Engineer: The site on HypC, a hydrogenase assembly protein from Candidatus Komeilibacteria, mixes greasy side chains with charged ones. A binder has to cover the former without stranding the latter.

Target: MCFTIPRKIVSVHGTVAVLEDGTEADIEGIPGCRPDDYLFVTSGIAIERIDKDDGDASRRLIKKTYVEISNRN

Starting 74-residue minibinder: SSFFYFLLQKYRKQGKSFLEALEEALEFLKENGYEAVAAAAGGDAAEAAESMKREMRWLVEEDPDDETVKALLQ

Predicted complex (target, then binder):
């Protein structure tokens, strides 16, 4: 079990979401999952849904932070 | 388990929104480095730090046409 950044939902099939990294998550306990929303996942189980707008914003903040750290010596 | 998620939840328990908590967690990371964040969660700091770094790098590489990433890398 490692650090996880919210993963974007590509598709939903019953109680399973397919994520942008090609993995699947169990969403049985998480109502309202749609493509383009994001999920926090641990051990293959979705534990929190992040709506598209917040997920997109989080993605930009995380990317910016990584680049800024990588540019320091 | 995900130490970054635990750090986020710590800030959210202070009444902060998801994005506010994330911003504070990321600021802590910028100031202290990957190993400090991993150590705050407990466990093997070096191993967790590498996992976190790998995850963030994956995010950047997943969408090479991202205008934000392109601007920052150029």
């Amino acid at each position: 079990m490692c650090f996880t950044i919210p993963r974007k939902i590509v598709s939903v099939h019953g109680t399973v979401a397919v994520l942008e990294d090609g993995t699947e998550a169990d969403i049985e306990g998480i109502p309202g999952c749609r493509p383009d929303d994001y999920l926090f996942v641990t051990s293959g189980i979705a534990i929190e849904r992040i709506d598209k707008d917040d997920g997109d914003a989080s993605r930009r903040l995380i990317k910016k932070t990584y680049v800024e750290i990588s540019n320091r010596n | 388990s995900s130490f970054f998620y635990f750090l986020l939840q710590k800030y959210r328990k202070q009444g902060k929104s998801f994005l506010e908590a994330l911003e504070e967690a990321l600021e802590f990371l910028k100031e202290n480095g990957y190993e400090a964040v991993a150590a705050a969660a407990g466990g093997d700091a070096a191993e967790a730090a590498e996992s976190m770094k790998r995850e963030m790098r994956w995010l950047v590489e997943e969408d090479p046409d991202d205008e934000t990433v392109k601007a920052l890398l150029q």

Analyst: All structures and binding effects here are computed predictions, not laboratory measurements.

Engineer: The first step is S1→I/L26→T. Binder S1 grazes target M1 and C2, while L26 lies against target L61, I62 and T65. Is this worth synthesizing for tighter binding?

Analyst: No, it is predicted to bind worse. I1 reaches target T42, but T26 loses target I62. Threonine may be too short and polar for that patch, though either replacement could be responsible.

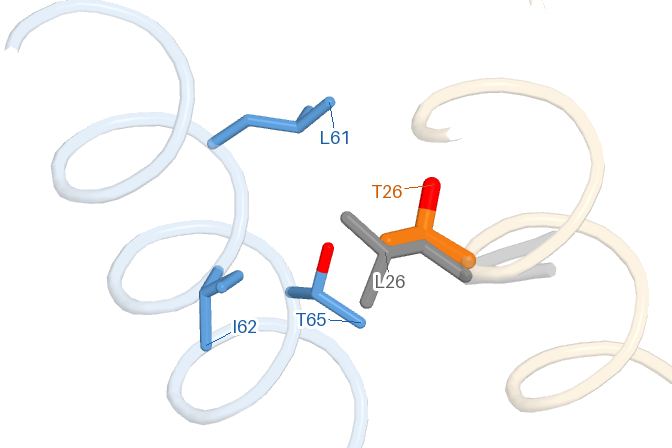
L26→T beside target L61, I62 and T65, with the old side chain gray, the new orange and target residues blue. These views use one predicted model apiece and draw its polar contacts as dashes; the text goes by what most predictions agree on, which may be fewer bonds.

Engineer: Binder L22 rests on target S58 and L61. Your verdict on L22→V: tighter, looser or the same?

Analyst: The same, by prediction. Valine keeps both contacts, so leucine's extra length seems dispensable. The starting design remains the incumbent.

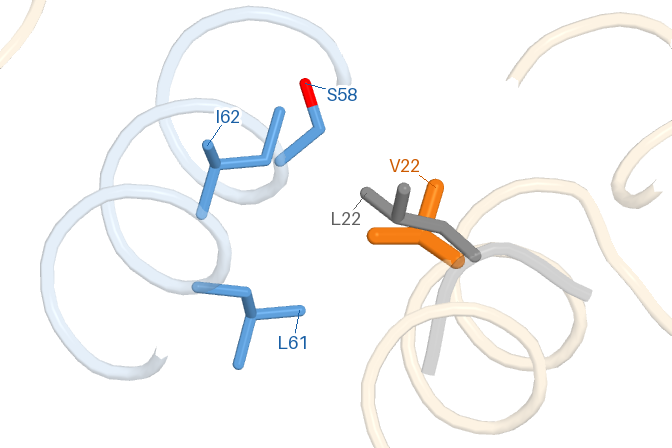
L22→V beside target S58, L61 and I62.

Engineer: Binder F3 has no lasting partner. K30 meets target T65 and I69, pairs with E68 and has a backbone hydrogen bond to R72. Does F3→A/K30→R tighten or loosen the modelled complex?

Analyst: It tightens the model, and both replacements stay. A3 remains unengaged. R30 keeps target I69 and the R72 bond, but loses the E68 salt bridge and sits near R72's like charge. Binder E55 gains a hydrogen bond to target T4's backbone, which may compensate.

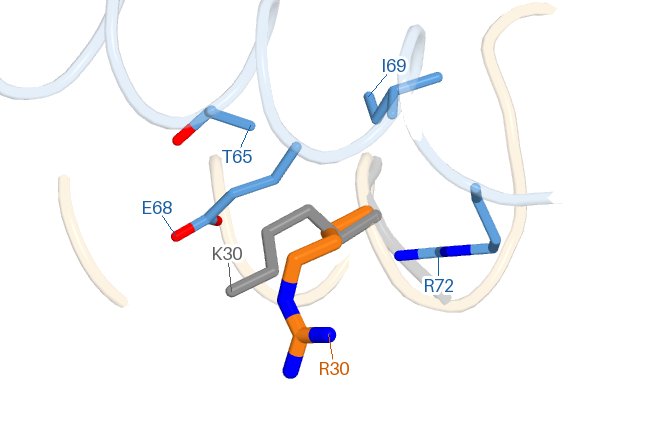
K30→R beside target T65, E68, I69 and R72.

Engineer: Binder L8 contacts target F40, L22 meets S58 and L61, and S51 touches C2. Plainly, does L8→I/L22→V/S51→R help or harm?

Analyst: It helps predicted binding and becomes the incumbent. I8 only brushes target F40, V22 keeps just S58, and R51 finds no stable partner. Binder F4 now reaches target I62 and S2 hydrogen-bonds to T4, so the benefit may be indirect.

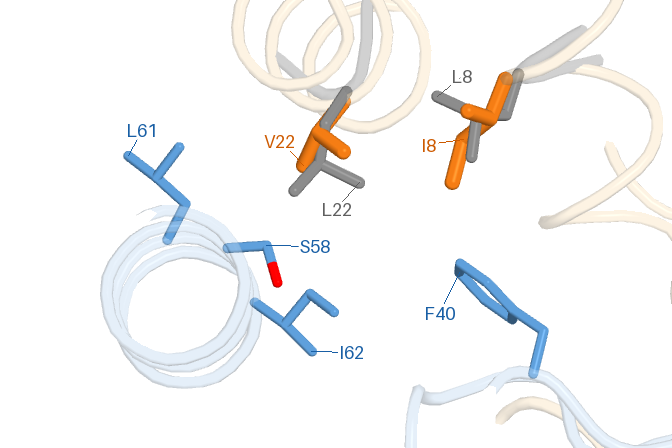
L22→V and L8→I beside target F40, S58, L61 and I62.

Engineer: Binder F4 touches target T4 and I62, R12 pairs with E48, and R30 meets T65, I69 and R72. Is F4→S/R12→K/R30→K a gain or a loss?

Analyst: A predicted loss. K12 keeps target E48 and K30 recovers E68, but S4 gives up I62 for F3 and a bond to T4's backbone. Lost hydrophobic cover may outweigh the polar gains.

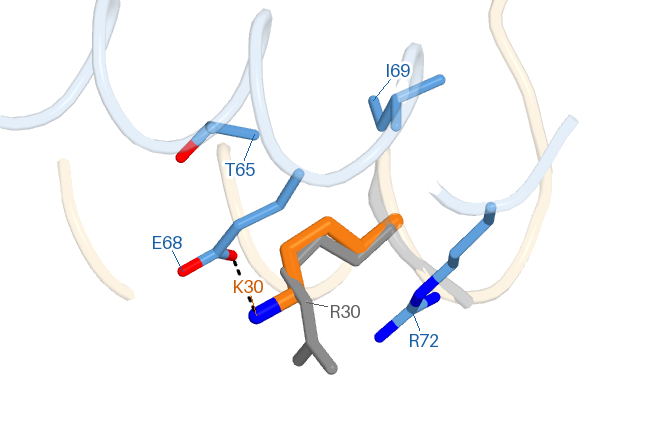
R30→K beside target T65, E68, I69 and R72.

Engineer: Binder F18 spans target F40, I50, D54 and S58. Is F18→T worth making?

Analyst: No, expect weaker binding. Threonine retains only target I50, and binder L19 loses target D54 and S58. The broad ring apparently joins the target's strands to its helix and steadies its own neighbour.

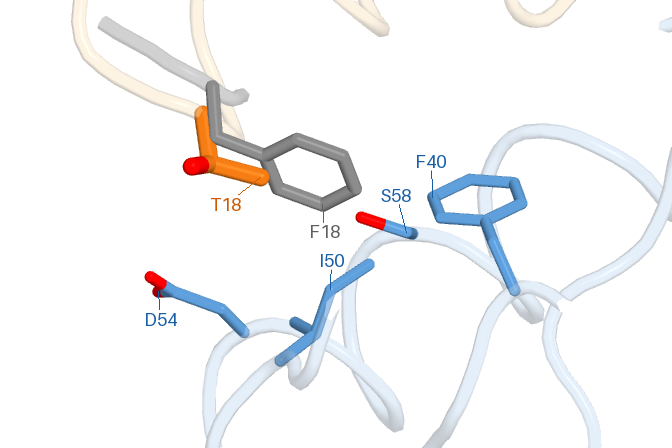
F18→T beside target F40, I50, D54 and S58.

Engineer: Binder F4 meets target T4 and I62, L26 covers L61, I62 and T65, and V69 skims K63. Your verdict on F4→M/L26→F/V69→A?

Analyst: Looser, in the prediction. M4 loses target I62, F26 loses L61, and A69 makes no lasting contact. Shape probably matters here as well as greasiness, though the replacements can't be separated.

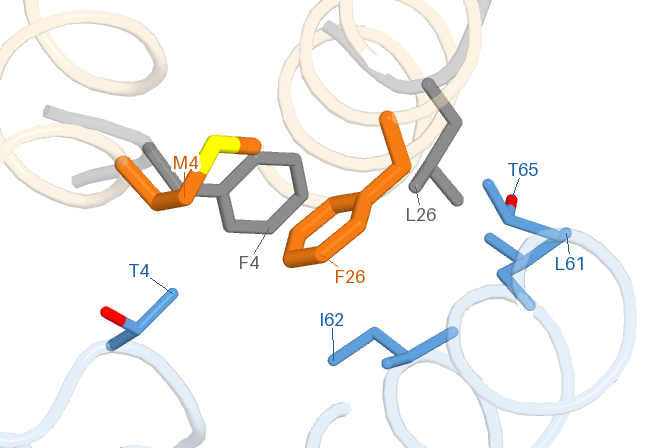
L26→F and F4→M beside target T4, L61, I62 and T65.

Engineer: Binder D66 forms a salt bridge with target K63. Does D66→E tighten or loosen the model?

Analyst: It tightens the modelled complex and is carried forward. E66 itself holds nothing, but binder D63 now pairs with target R59 and K63 and makes a backbone hydrogen bond to K63. The loop seemingly settles with a better-placed acid facing those bases.

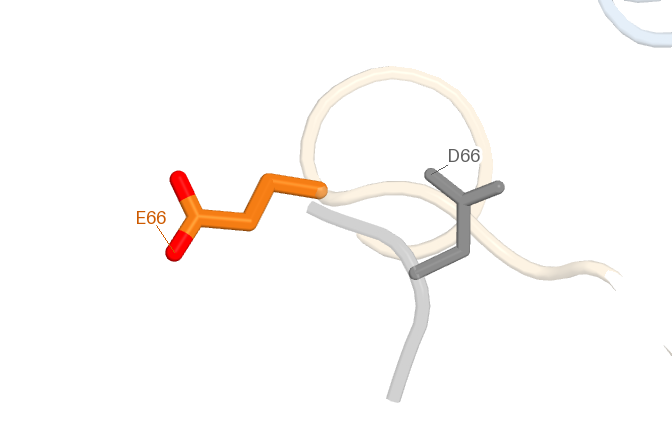
D66→E, with the old binder laid onto the new pose and no target residue close enough to draw.

Engineer: Binder S2 brushes target C2 and F3. Does S2→A help or harm?

Analyst: Neither, as computed, so the incumbent stays. Alanine still skims target C2, and the hydroxyl seems to contribute little.

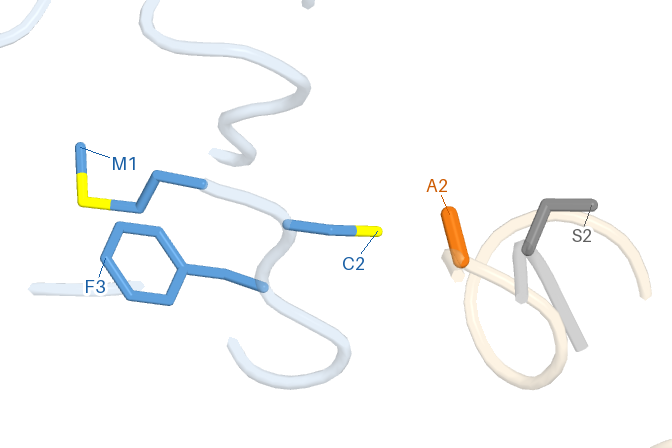
S2→A beside target M1, C2 and F3.

Engineer: Binder Q9 grazes target E48, W58 lies against R7 and E20, and L59 sits among I5, R59, I62 and K63. Is Q9→G/W58→F/L59→F a gain or a loss?

Analyst: A large predicted loss. G9 touches nothing, F58 shifts to target D21, and F59 loses I62 and K63. Binder D63 and D65 lose their salt bridges too. The rigid ring at 59 may fit poorly, and glycine may destabilize the first helix.

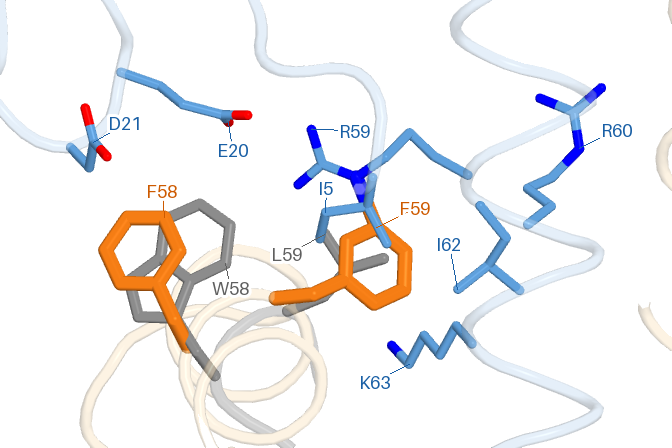
L59→F and W58→F beside target I5, E20, D21, R59, R60, I62 and K63.

Engineer: Binder K53 just reaches target Y66. Is K53→R worth synthesizing?

Analyst: Probably not; predicted binding looks unchanged. Arginine makes the same glancing contact, suggesting a peripheral position.

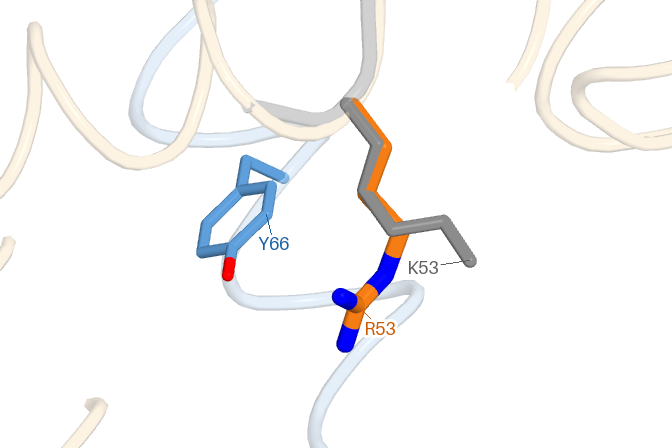
K53→R beside target Y66.

Engineer: Binder F18 covers target F40, I50, D54 and S58, V22 touches S58, and Y34 skims Y66 and I69. Your verdict on F18→R/V22→Y/Y34→V?

Analyst: Much looser, by prediction. R18 pairs with target E48 but abandons F40, D54 and S58. Y22 extends to target T4, F40 and I62, while V34 brushes I69. Binder F4 loses target I62, and L19 again loses D54 and S58. Losing the ring at 18 and crowding from tyrosine may both contribute.

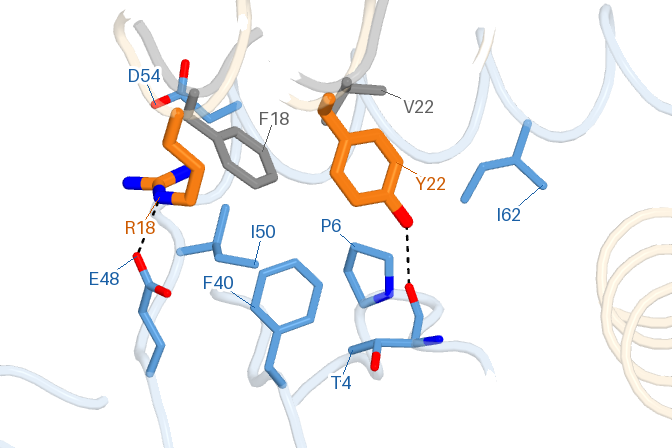
F18→R and V22→Y beside target T4, P6, F40, E48, I50, D54 and I62.

Engineer: Binder F4 leans on target I62. Does F4→L tighten or loosen the model?

Analyst: Neither; the modelled binding is about the same, and F4 stays. Leucine keeps target I62, which serine and methionine lose, so reaching it may matter more than aromaticity.

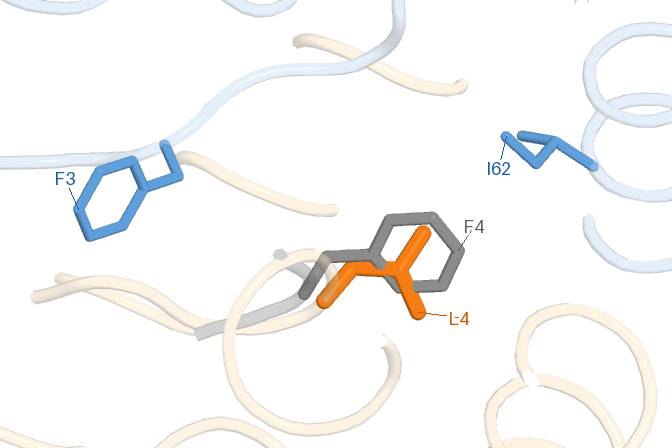
F4→L beside target F3 and I62.

Engineer: Binder L59 contacts target I5, R59, I62 and K63, and A71 has a backbone hydrogen bond to N71. Does L59→M/A71→L help or harm?

Analyst: Neither, in the prediction, and the pair is dropped. M59 preserves leucine's partners, plausibly because it is flexible and similar in size. L71 adds target V67 without evident net benefit.

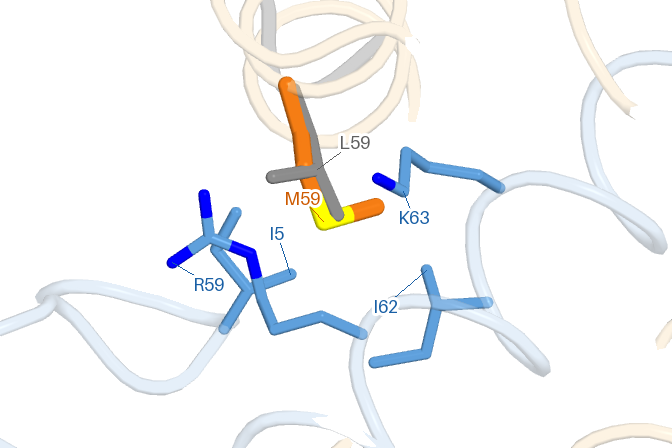
L59→M beside target I5, R59, I62 and K63.

Engineer: Binder V60 rests against target K63 and Y66, and P64 grazes K63. Is V60→D/P64→E a gain or a loss?

Analyst: A large computed loss. D60 pairs with target K63 and still touches Y66, while E64 finds no partner. However, binder D63 loses target R59 and D65 loses K63. Crowding acids together and removing proline's rigidity may disrupt the loop.

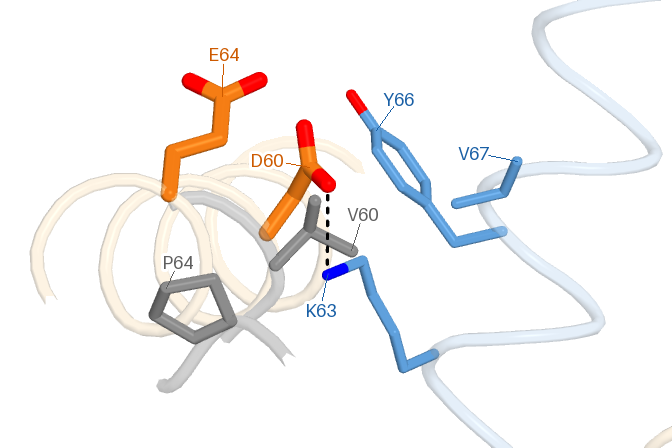
V60→D and P64→E beside target K63, Y66 and V67.

Engineer: Binder S2 skims target C2 and F3, L19 lies along D54, A57 and S58, and A71 bonds through its backbone to N71. Is S2→L/L19→M/A71→L worth making?

Analyst: Yes, it is predicted to bind tighter and becomes the incumbent. L2 reaches target T42, M19 keeps leucine's partners, L71 adds V67, and binder F4 gains a backbone hydrogen bond to target T4. Wider nonpolar cover may explain it, but no single replacement can take the credit.

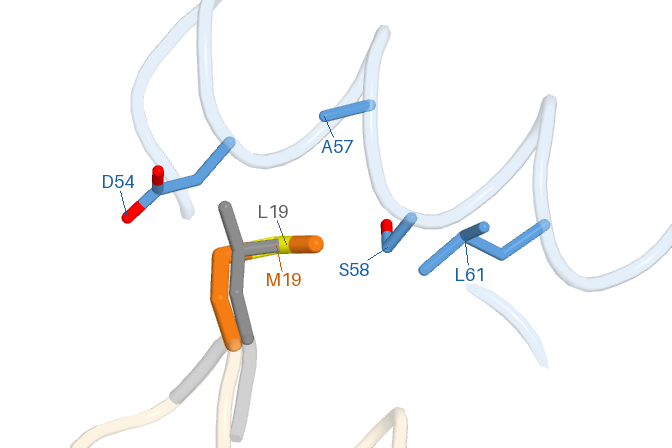
L19→M beside target D54, A57, S58 and L61.

Engineer: Binder L26 covers target L61, I62 and T65, and L59 meets I5, R59, I62 and K63. Your verdict on L26→V/L59→N?

Analyst: Looser, as modelled. N59 hydrogen-bonds to target R59, but both new residues lose I62, and binder D65 loses K63. The polar bonds probably cannot repay the lost hydrophobic packing.

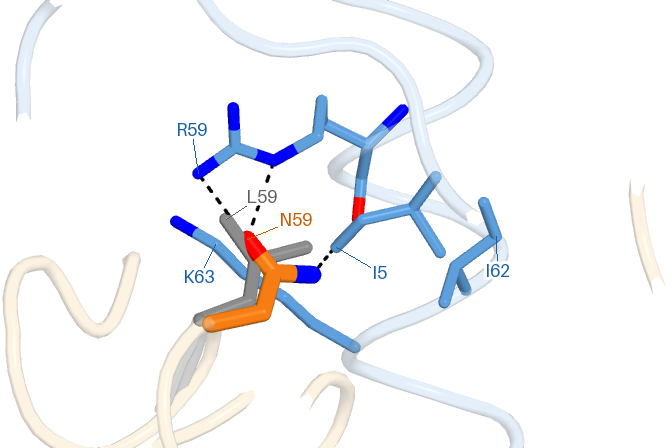
L59→N beside target I5, R59, I62 and K63.

Engineer: Which design comes out best overall?

Analyst: The incumbent, carrying S2→L/F3→A/L8→I/L19→M/L22→V/K30→R/S51→R/D66→E/A71→L. It has a confidently predicted interface and is expected to bind far better than the start.

Its sequence: SLAFYFLIQKYRKQGKSFMEAVEEALEFLRENGYEAVAAAAGGDAAEAAERMKREMRWLVEEDPDEETVKLLLQ

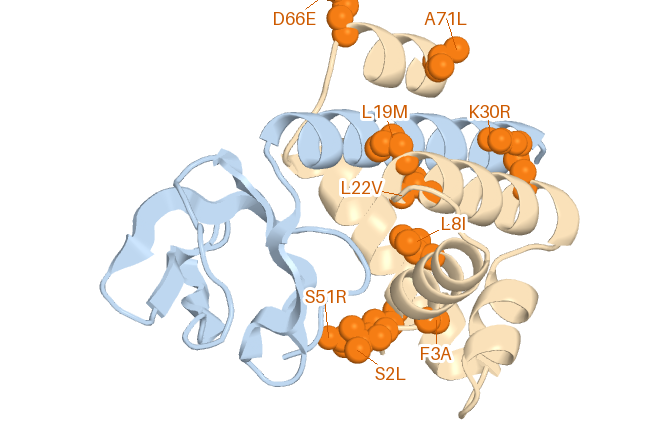
The final complex, with the target pale blue, the binder pale orange and side chains that differ from the start as orange spheres.

Engineer: What does this target want from a binder?

Analyst: The predictions favor hydrophobic cover around target I62: binder phenylalanine or leucine at 4, leucine at 26, and leucine or methionine at 59. They favor phenylalanine at 18 across target F40 and I50, with valine or leucine at 22. Around that core, the best model sets binder R12 against target E48, E55 and W58 against R7, and D63 and D65 against the basic patch of R59 and K63.

The predictions disfavor shrinking the core side chains or making them polar. Mostly on evidence from combined replacements, they also argue against rings at binder 22, 26 or 59, and against acids replacing V60 and P64. A new salt bridge or hydrogen bond seems a poor trade when it costs packing or displaces existing pairs.